Biochemist: The target is a DUF1330 domain-containing protein from Alphaproteobacteria: MTQANELEDAALEEATQAIGEGPVVMVNLIRFRDTPNYAHDFAEVKPDSRSGYYEGYVGGFYAACEEVGVTPQLVYAGQRIHSLLAGPDDNWDDIVVVRYESFADLRAILDSDVYACRAKPHRFAVVADWRFIATRTR

The starting minibinder is: MKLSDRALARLFMFRMQMLSAAGYSDDEAEDAARDFFDENHEDYSPEVREILERAIEEFREMRAQ

Co-folded model of the target and the binder:
């Protein structure tokens, strides 16, 4: 499970077909590592997982968006206060919801070299578990 | 090769909103947007500067409500 957070090419291809065209709203359920686990040769380490995500990962993600020419829209971001109803695996730390004009836009970001170099190392270092769910507003 | 004015405004807003959601102060969020701009738009025009300032102003107005 150490690589449970990695998006496989096959999963991305299936998602492309299932989602189709048009805007998509991606729901991120995030569980942070207690202590960041950065690769030893990565220069832009952050002191804790939350800063690694919101400063490091989001900073690299933003740079990738500009490189690719895609403009995501934040729908919601929040930190868990308390779970009123939850199973043992349901205590996610943060929920981040982002709208894209298309799934292709999201794929362009994820496939970019800027994302791979500047965003992905932060995500692997700070995210212990992640659910990445495509939805559409009704 | 260059983002439209609207796209640049959206990206500035996105960055500020994400930091605000993480609990950073409005000043810190605005500083991060300015830092990214300064690092990535060296041949910037007066129009781009106005886009940044309008996005910051809009962010402040949203936060004041």

Structural biologist: All structures and binding outcomes here are computational estimates, and none has been measured.

Biochemist: What does K2R do to the binder?

Structural biologist: The modelled interaction is essentially unchanged. Neither lysine nor arginine at this loop position keeps a contact with the target, so the starting sequence remains the working design.

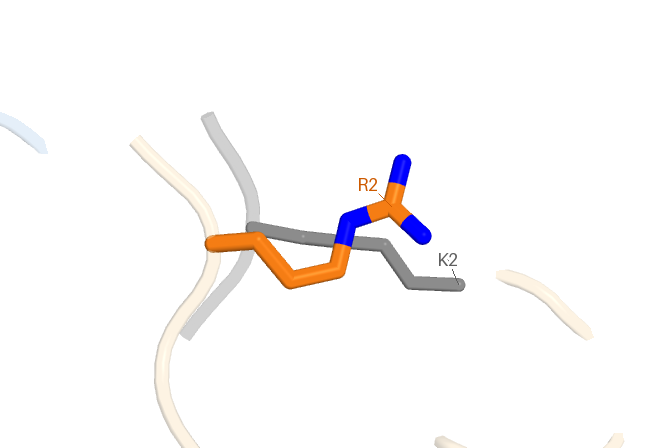
K2R, with the old side chain gray and the new one orange; target residues, otherwise blue, are too distant to appear. These views use one predicted model apiece and draw its polar contacts as dashes; some don't hold up in repeat predictions, and the text doesn't count them.

Biochemist: And A21L, in the first helix?

Structural biologist: It is expected to hurt. Binder Ala21 rests against target Ala77, whereas the mutant cannot be placed reliably. Leucine may be too bulky there.

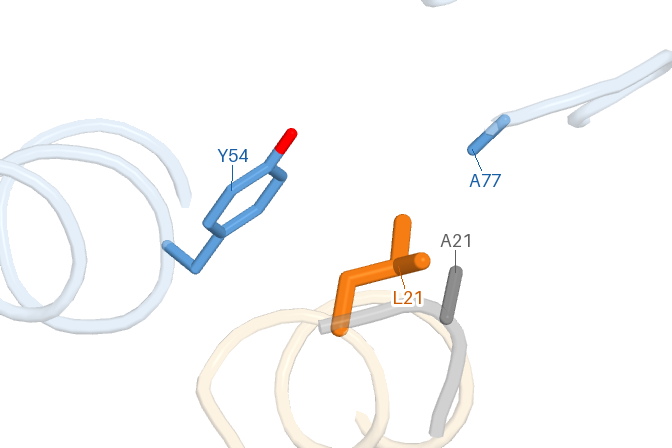
A21L beside target Tyr54 and Ala77.

Biochemist: How about A7I+F12N+N40R?

Structural biologist: It comes out about even and is not kept. Binder Ile7 gains packing against target Gly69 and Thr71, while binder Leu3 loses its own, and position 12 still only grazes target Tyr62. The new Arg40 pairs with target Glu66 but approaches target Arg118, so gains and costs may cancel.

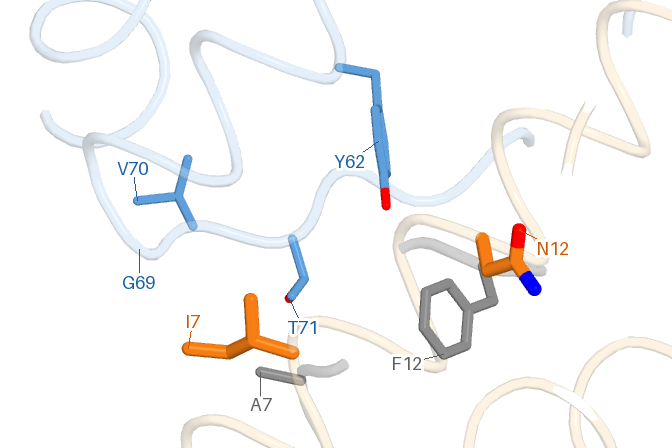
A7I and F12N with target Tyr62, Gly69, Val70 and Thr71.

Biochemist: What happens with Q17V?

Structural biologist: This mutant underperforms in silico. Binder Gln17 only brushes target Leu74, and the valine version has no dependable placement, so the contacts don't explain the loss.

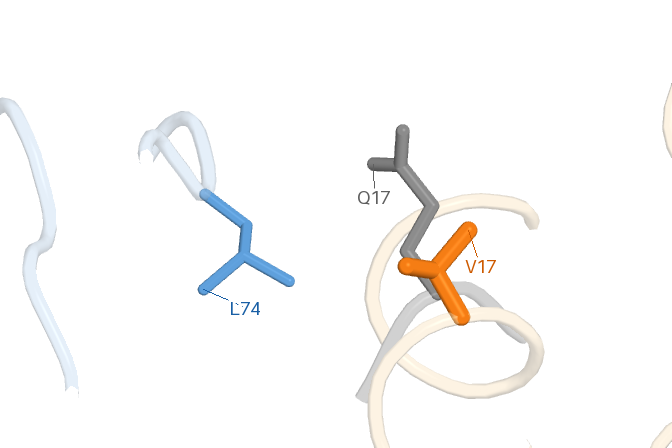
Q17V near target Leu74.

Biochemist: And L11V?

Structural biologist: The modelled interaction gets weaker. Binder Leu11, on the first helix, nestles among target Tyr62, Cys65, Glu66 and Thr71. The mutant's docking is uncertain, but valine is plausibly too short to fill that space.

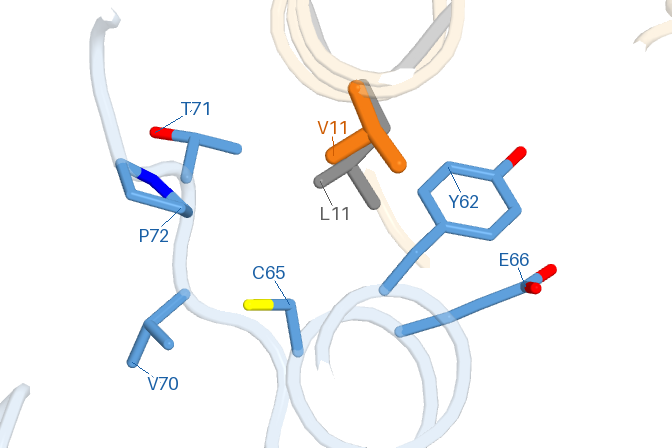
L11V amid target Tyr62, Cys65, Glu66 and Thr71.

Biochemist: What about L11W+F14I+F36W?

Structural biologist: That is computed to be unfavorable. Besides Leu11, it replaces binder Phe14, which contacts target Phe61, Leu74 and their neighbors, and binder Phe36, which lies against target Tyr62, Ala63 and Glu66. No clear binding arrangement emerges, and no single substitution can be blamed.

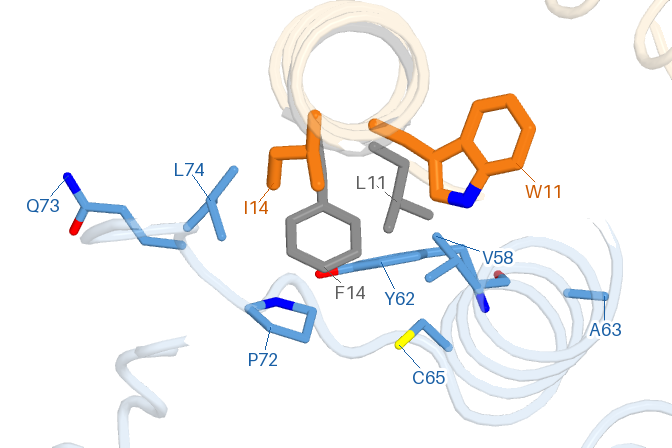
L11W and F14I with target Tyr62, Cys65, Pro72 and Leu74.

Biochemist: How does R15Y fare?

Structural biologist: It outperforms the working design in silico. Binder Arg15 contacts only target Tyr62, while tyrosine also covers Val58 and Gly59 on that helix. A flat ring probably suits the surface that glycine leaves open. Binder Asn40 also gains a hydrogen bond to target Arg118. R15Y is carried forward.

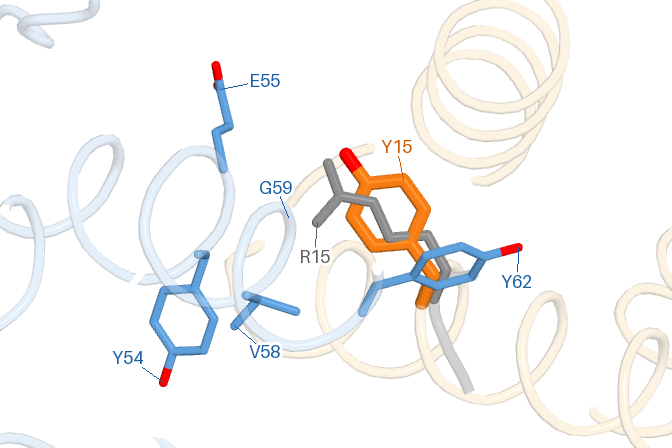
R15Y against target Val58, Gly59 and Tyr62.

Biochemist: And F14Y on that background?

Structural biologist: It is computed to be roughly neutral and is left out. Tyrosine retains target Pro72 and Leu74 but loses Phe61, Gln73 and Val98, suggesting that some of phenylalanine's packing is dispensable.

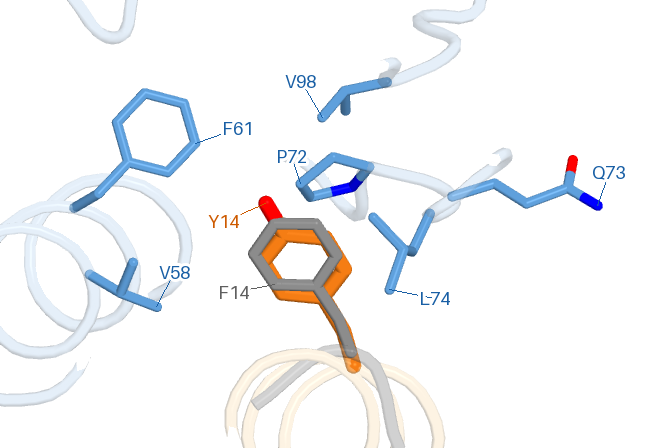
F14Y with target Phe61, Pro72, Gln73, Leu74 and Val98.

Biochemist: What comes of R10I+F12Y+A22E?

Structural biologist: It is expected to hurt badly. Beforehand, binder Arg10 has no lasting contact, while Phe12 and Ala22 touch target Tyr62 and Tyr54, respectively. The mutant complex is too uncertain to interpret. Crowding a charged glutamate against Tyr54 could be costly, but that substitution isn't isolated.

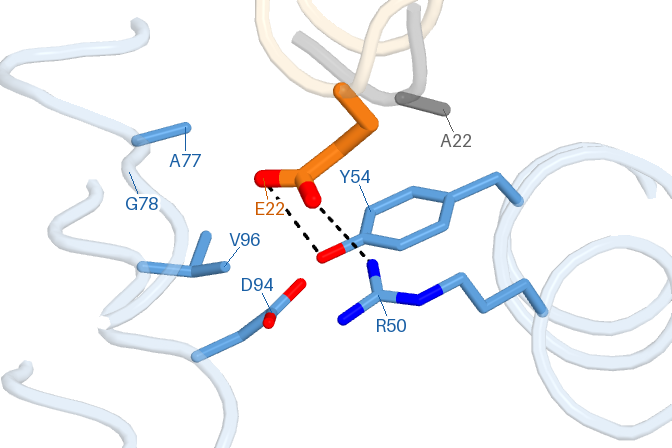
A22E near target Arg50, Tyr54, Ala77 and Asp94.

Biochemist: And M1G+F14Q+E39R?

Structural biologist: The modelled interaction gets stronger, and all three join the working design. Binder Gln14 gives up target Phe61 and Val98, but touches Tyr62 and hydrogen-bonds to the backbone of Pro72 and Leu74. An amide can satisfy backbone groups as phenylalanine cannot. Binder Gly1 loses methionine's contact with target Gly69, and binder Arg39 approaches the similarly charged target Lys46. The hydrogen bonds are an attractive explanation, though the credit belongs to the set.

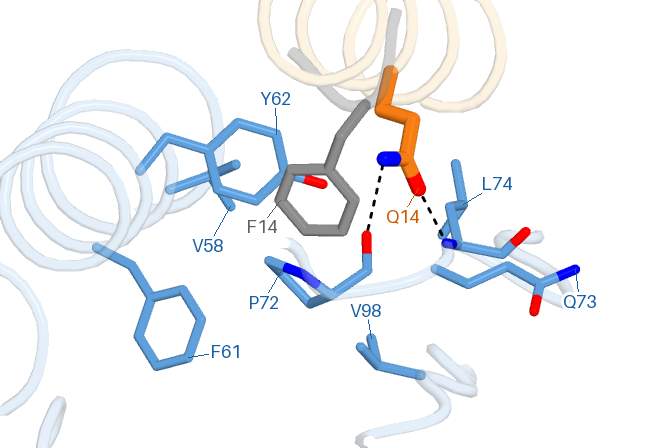
F14Q with target Tyr62, Pro72, Gln73 and Leu74.

Biochemist: What does L8D do?

Structural biologist: It is computed to be unfavorable. Binder Leu8 leans on target Glu66, and aspartate replaces that packing with a nearby negative charge, probably causing repulsion.

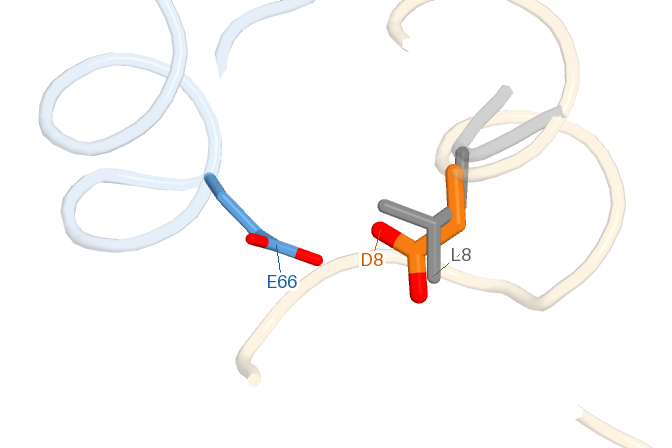
L8D beside target Glu66.

Biochemist: How about A22G?

Structural biologist: It is expected to help greatly, and it is kept. Binder Ala22 presses against target Tyr54 and makes a backbone hydrogen bond to target Arg50, whereas glycine only skims both. Binder Leu19 also leaves Tyr54, while binder Ala32 gains contact with target Glu55. These contacts don't readily explain so large a gain. Perhaps removing the methyl group lets the helices settle better, which would also fit the poor showing of the mutant containing A22E.

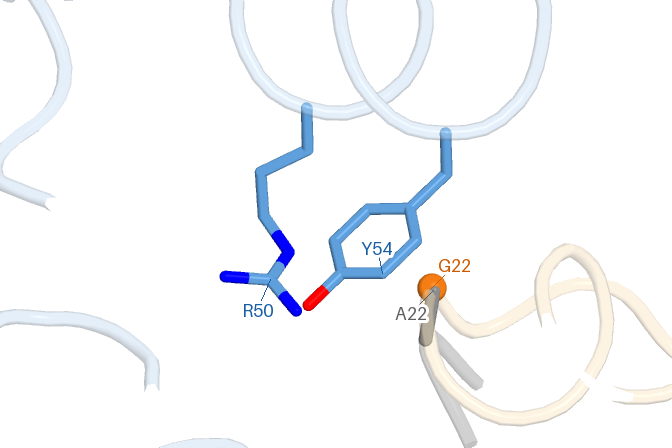
A22G beside target Arg50 and Tyr54.

Biochemist: And D26P, in the second helix?

Structural biologist: It makes little difference in silico. Neither residue engages the target, and the working design keeps Asp26.

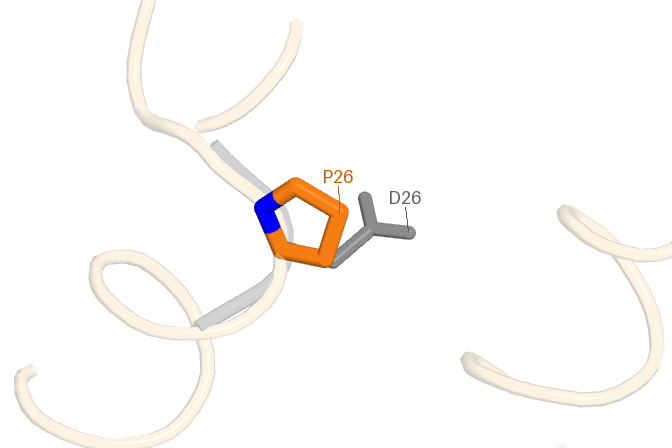
D26P, with no target residue near enough to show.

Biochemist: What does K2R do in the current working design?

Structural biologist: Again it is computed to be about neutral and is not adopted. Binder Lys2 just grazes target Gly69, and arginine finds no stable partner, so little seems to be at stake.

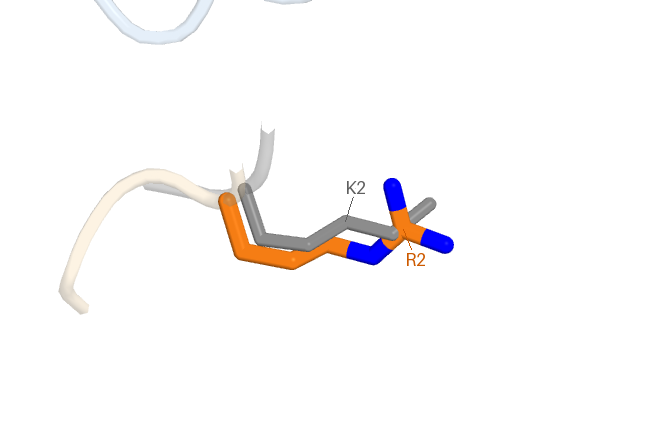
K2R, with no target residue within drawing range.

Biochemist: What about A7S+Y24S+F36L?

Structural biologist: Together they weaken the modelled interaction. Binder Ser7 sits more snugly on target Thr71, but replacing Tyr24 in the binder's loop removes packing against target Ser51 and Glu55 and a hydrogen bond to Glu55. Binder Leu36 keeps target Gly59 but loses Ala63. Losing either ring could contribute.

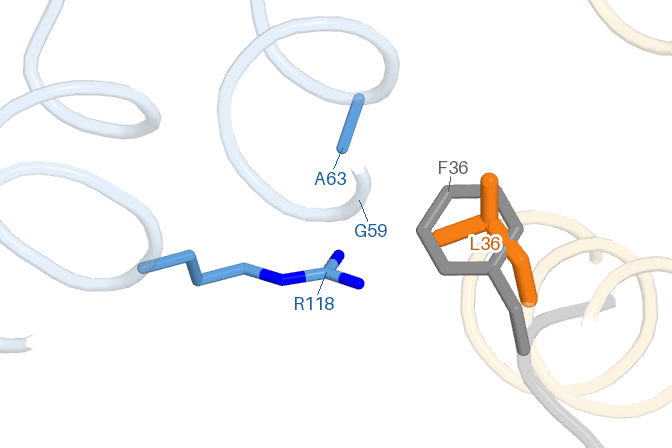
F36L with target Gly59, Ala63 and Arg118.

Biochemist: And L19Y?

Structural biologist: It underperforms by a wide margin in silico. Both residues contact target Glu55, but with tyrosine, binder Tyr15 loses its hydrogen bond to that residue's backbone. Binder Ala32 also loses Glu55, and binder Leu11 loses target Cys65. The larger ring may push its neighbors out of position.

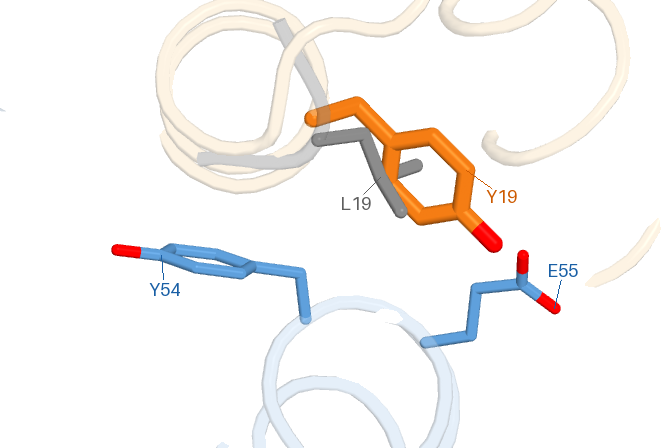
L19Y near target Tyr54 and Glu55.

Biochemist: How does S20A fare?

Structural biologist: The modelled interaction holds about level. Neither side chain has a persistent target contact, although binder Ala32 slips away from target Glu55. The working design retains Ser20.

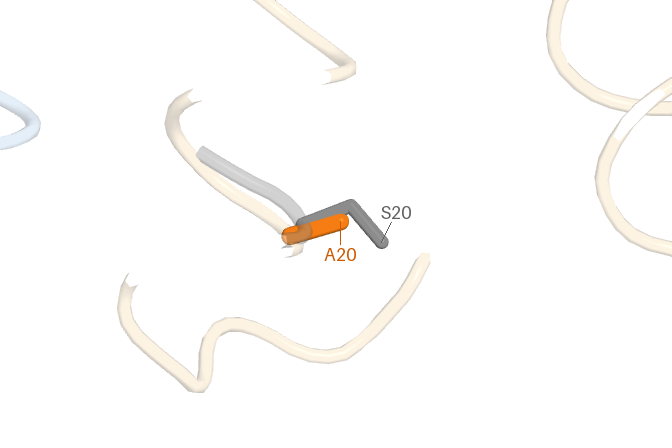
S20A, with no target residue close enough to appear.

Biochemist: And L8V+L11F+R39A?

Structural biologist: That is computed to be strongly unfavorable. Binder positions 8 and 11 both lose target Glu66, although Phe11 still contacts target Tyr62, Cys65 and Pro72 and adds Thr71. Binder Ala39 removes the like-charge pairing with target Lys46, but also the salt bridge that Arg39 now makes with target Glu44. The effects of packing and charge can't be separated here.

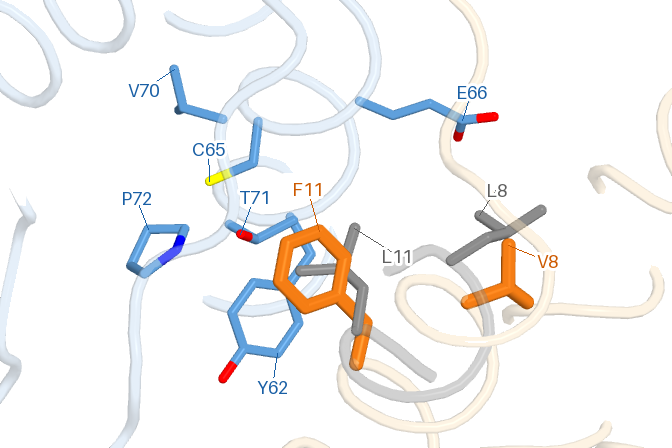
L11F and L8V with target Tyr62, Cys65, Glu66 and Pro72.

Biochemist: Which design is best overall?

Structural biologist: The one carrying M1G+F14Q+R15Y+A22G+E39R, which far outperforms the start in silico and has a confidently predicted interface. Its sequence is: GKLSDRALARLFMQYMQMLSAGGYSDDEAEDAARDFFDRNHEDYSPEVREILERAIEEFREMRAQ

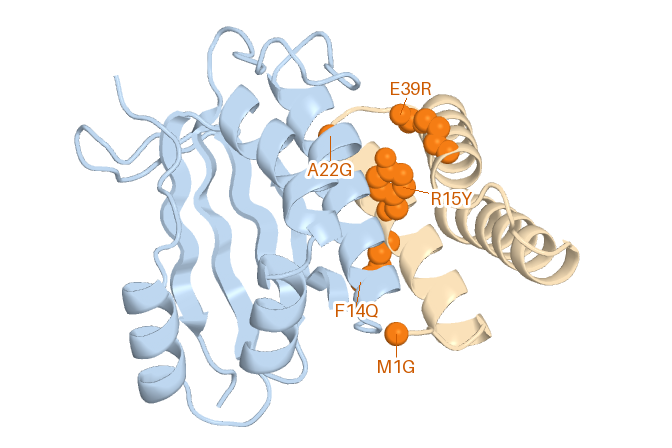
The final complex, with the target pale blue, the binder pale orange and side chains differing from the start as orange spheres.

Biochemist: So what does this target want from a binder?

Structural biologist: The predictions favor a largely hydrophobic face on the binder's first helix. Its Leu8 meets target Glu66, its Leu11 meets target Tyr62 and Cys65, and its Met18, never varied, meets target Tyr54, Val58, Leu74 and Val96. They favor tyrosine at binder position 15, covering target Val58 and Gly59, while position 14 accepts an aromatic ring or a glutamine that bonds to the target's backbone. Binder Tyr24 and Phe36 add aromatic packing and Arg39 a salt bridge, though their individual worth is unresolved.

Small residues are preferred at binder positions 21 and 22, alanine and glycine respectively. The predictions argue against extra bulk at binder positions 19 and 21, a negative charge at 8, valine at 11 or 17 and, less certainly, aromatic rings at 11.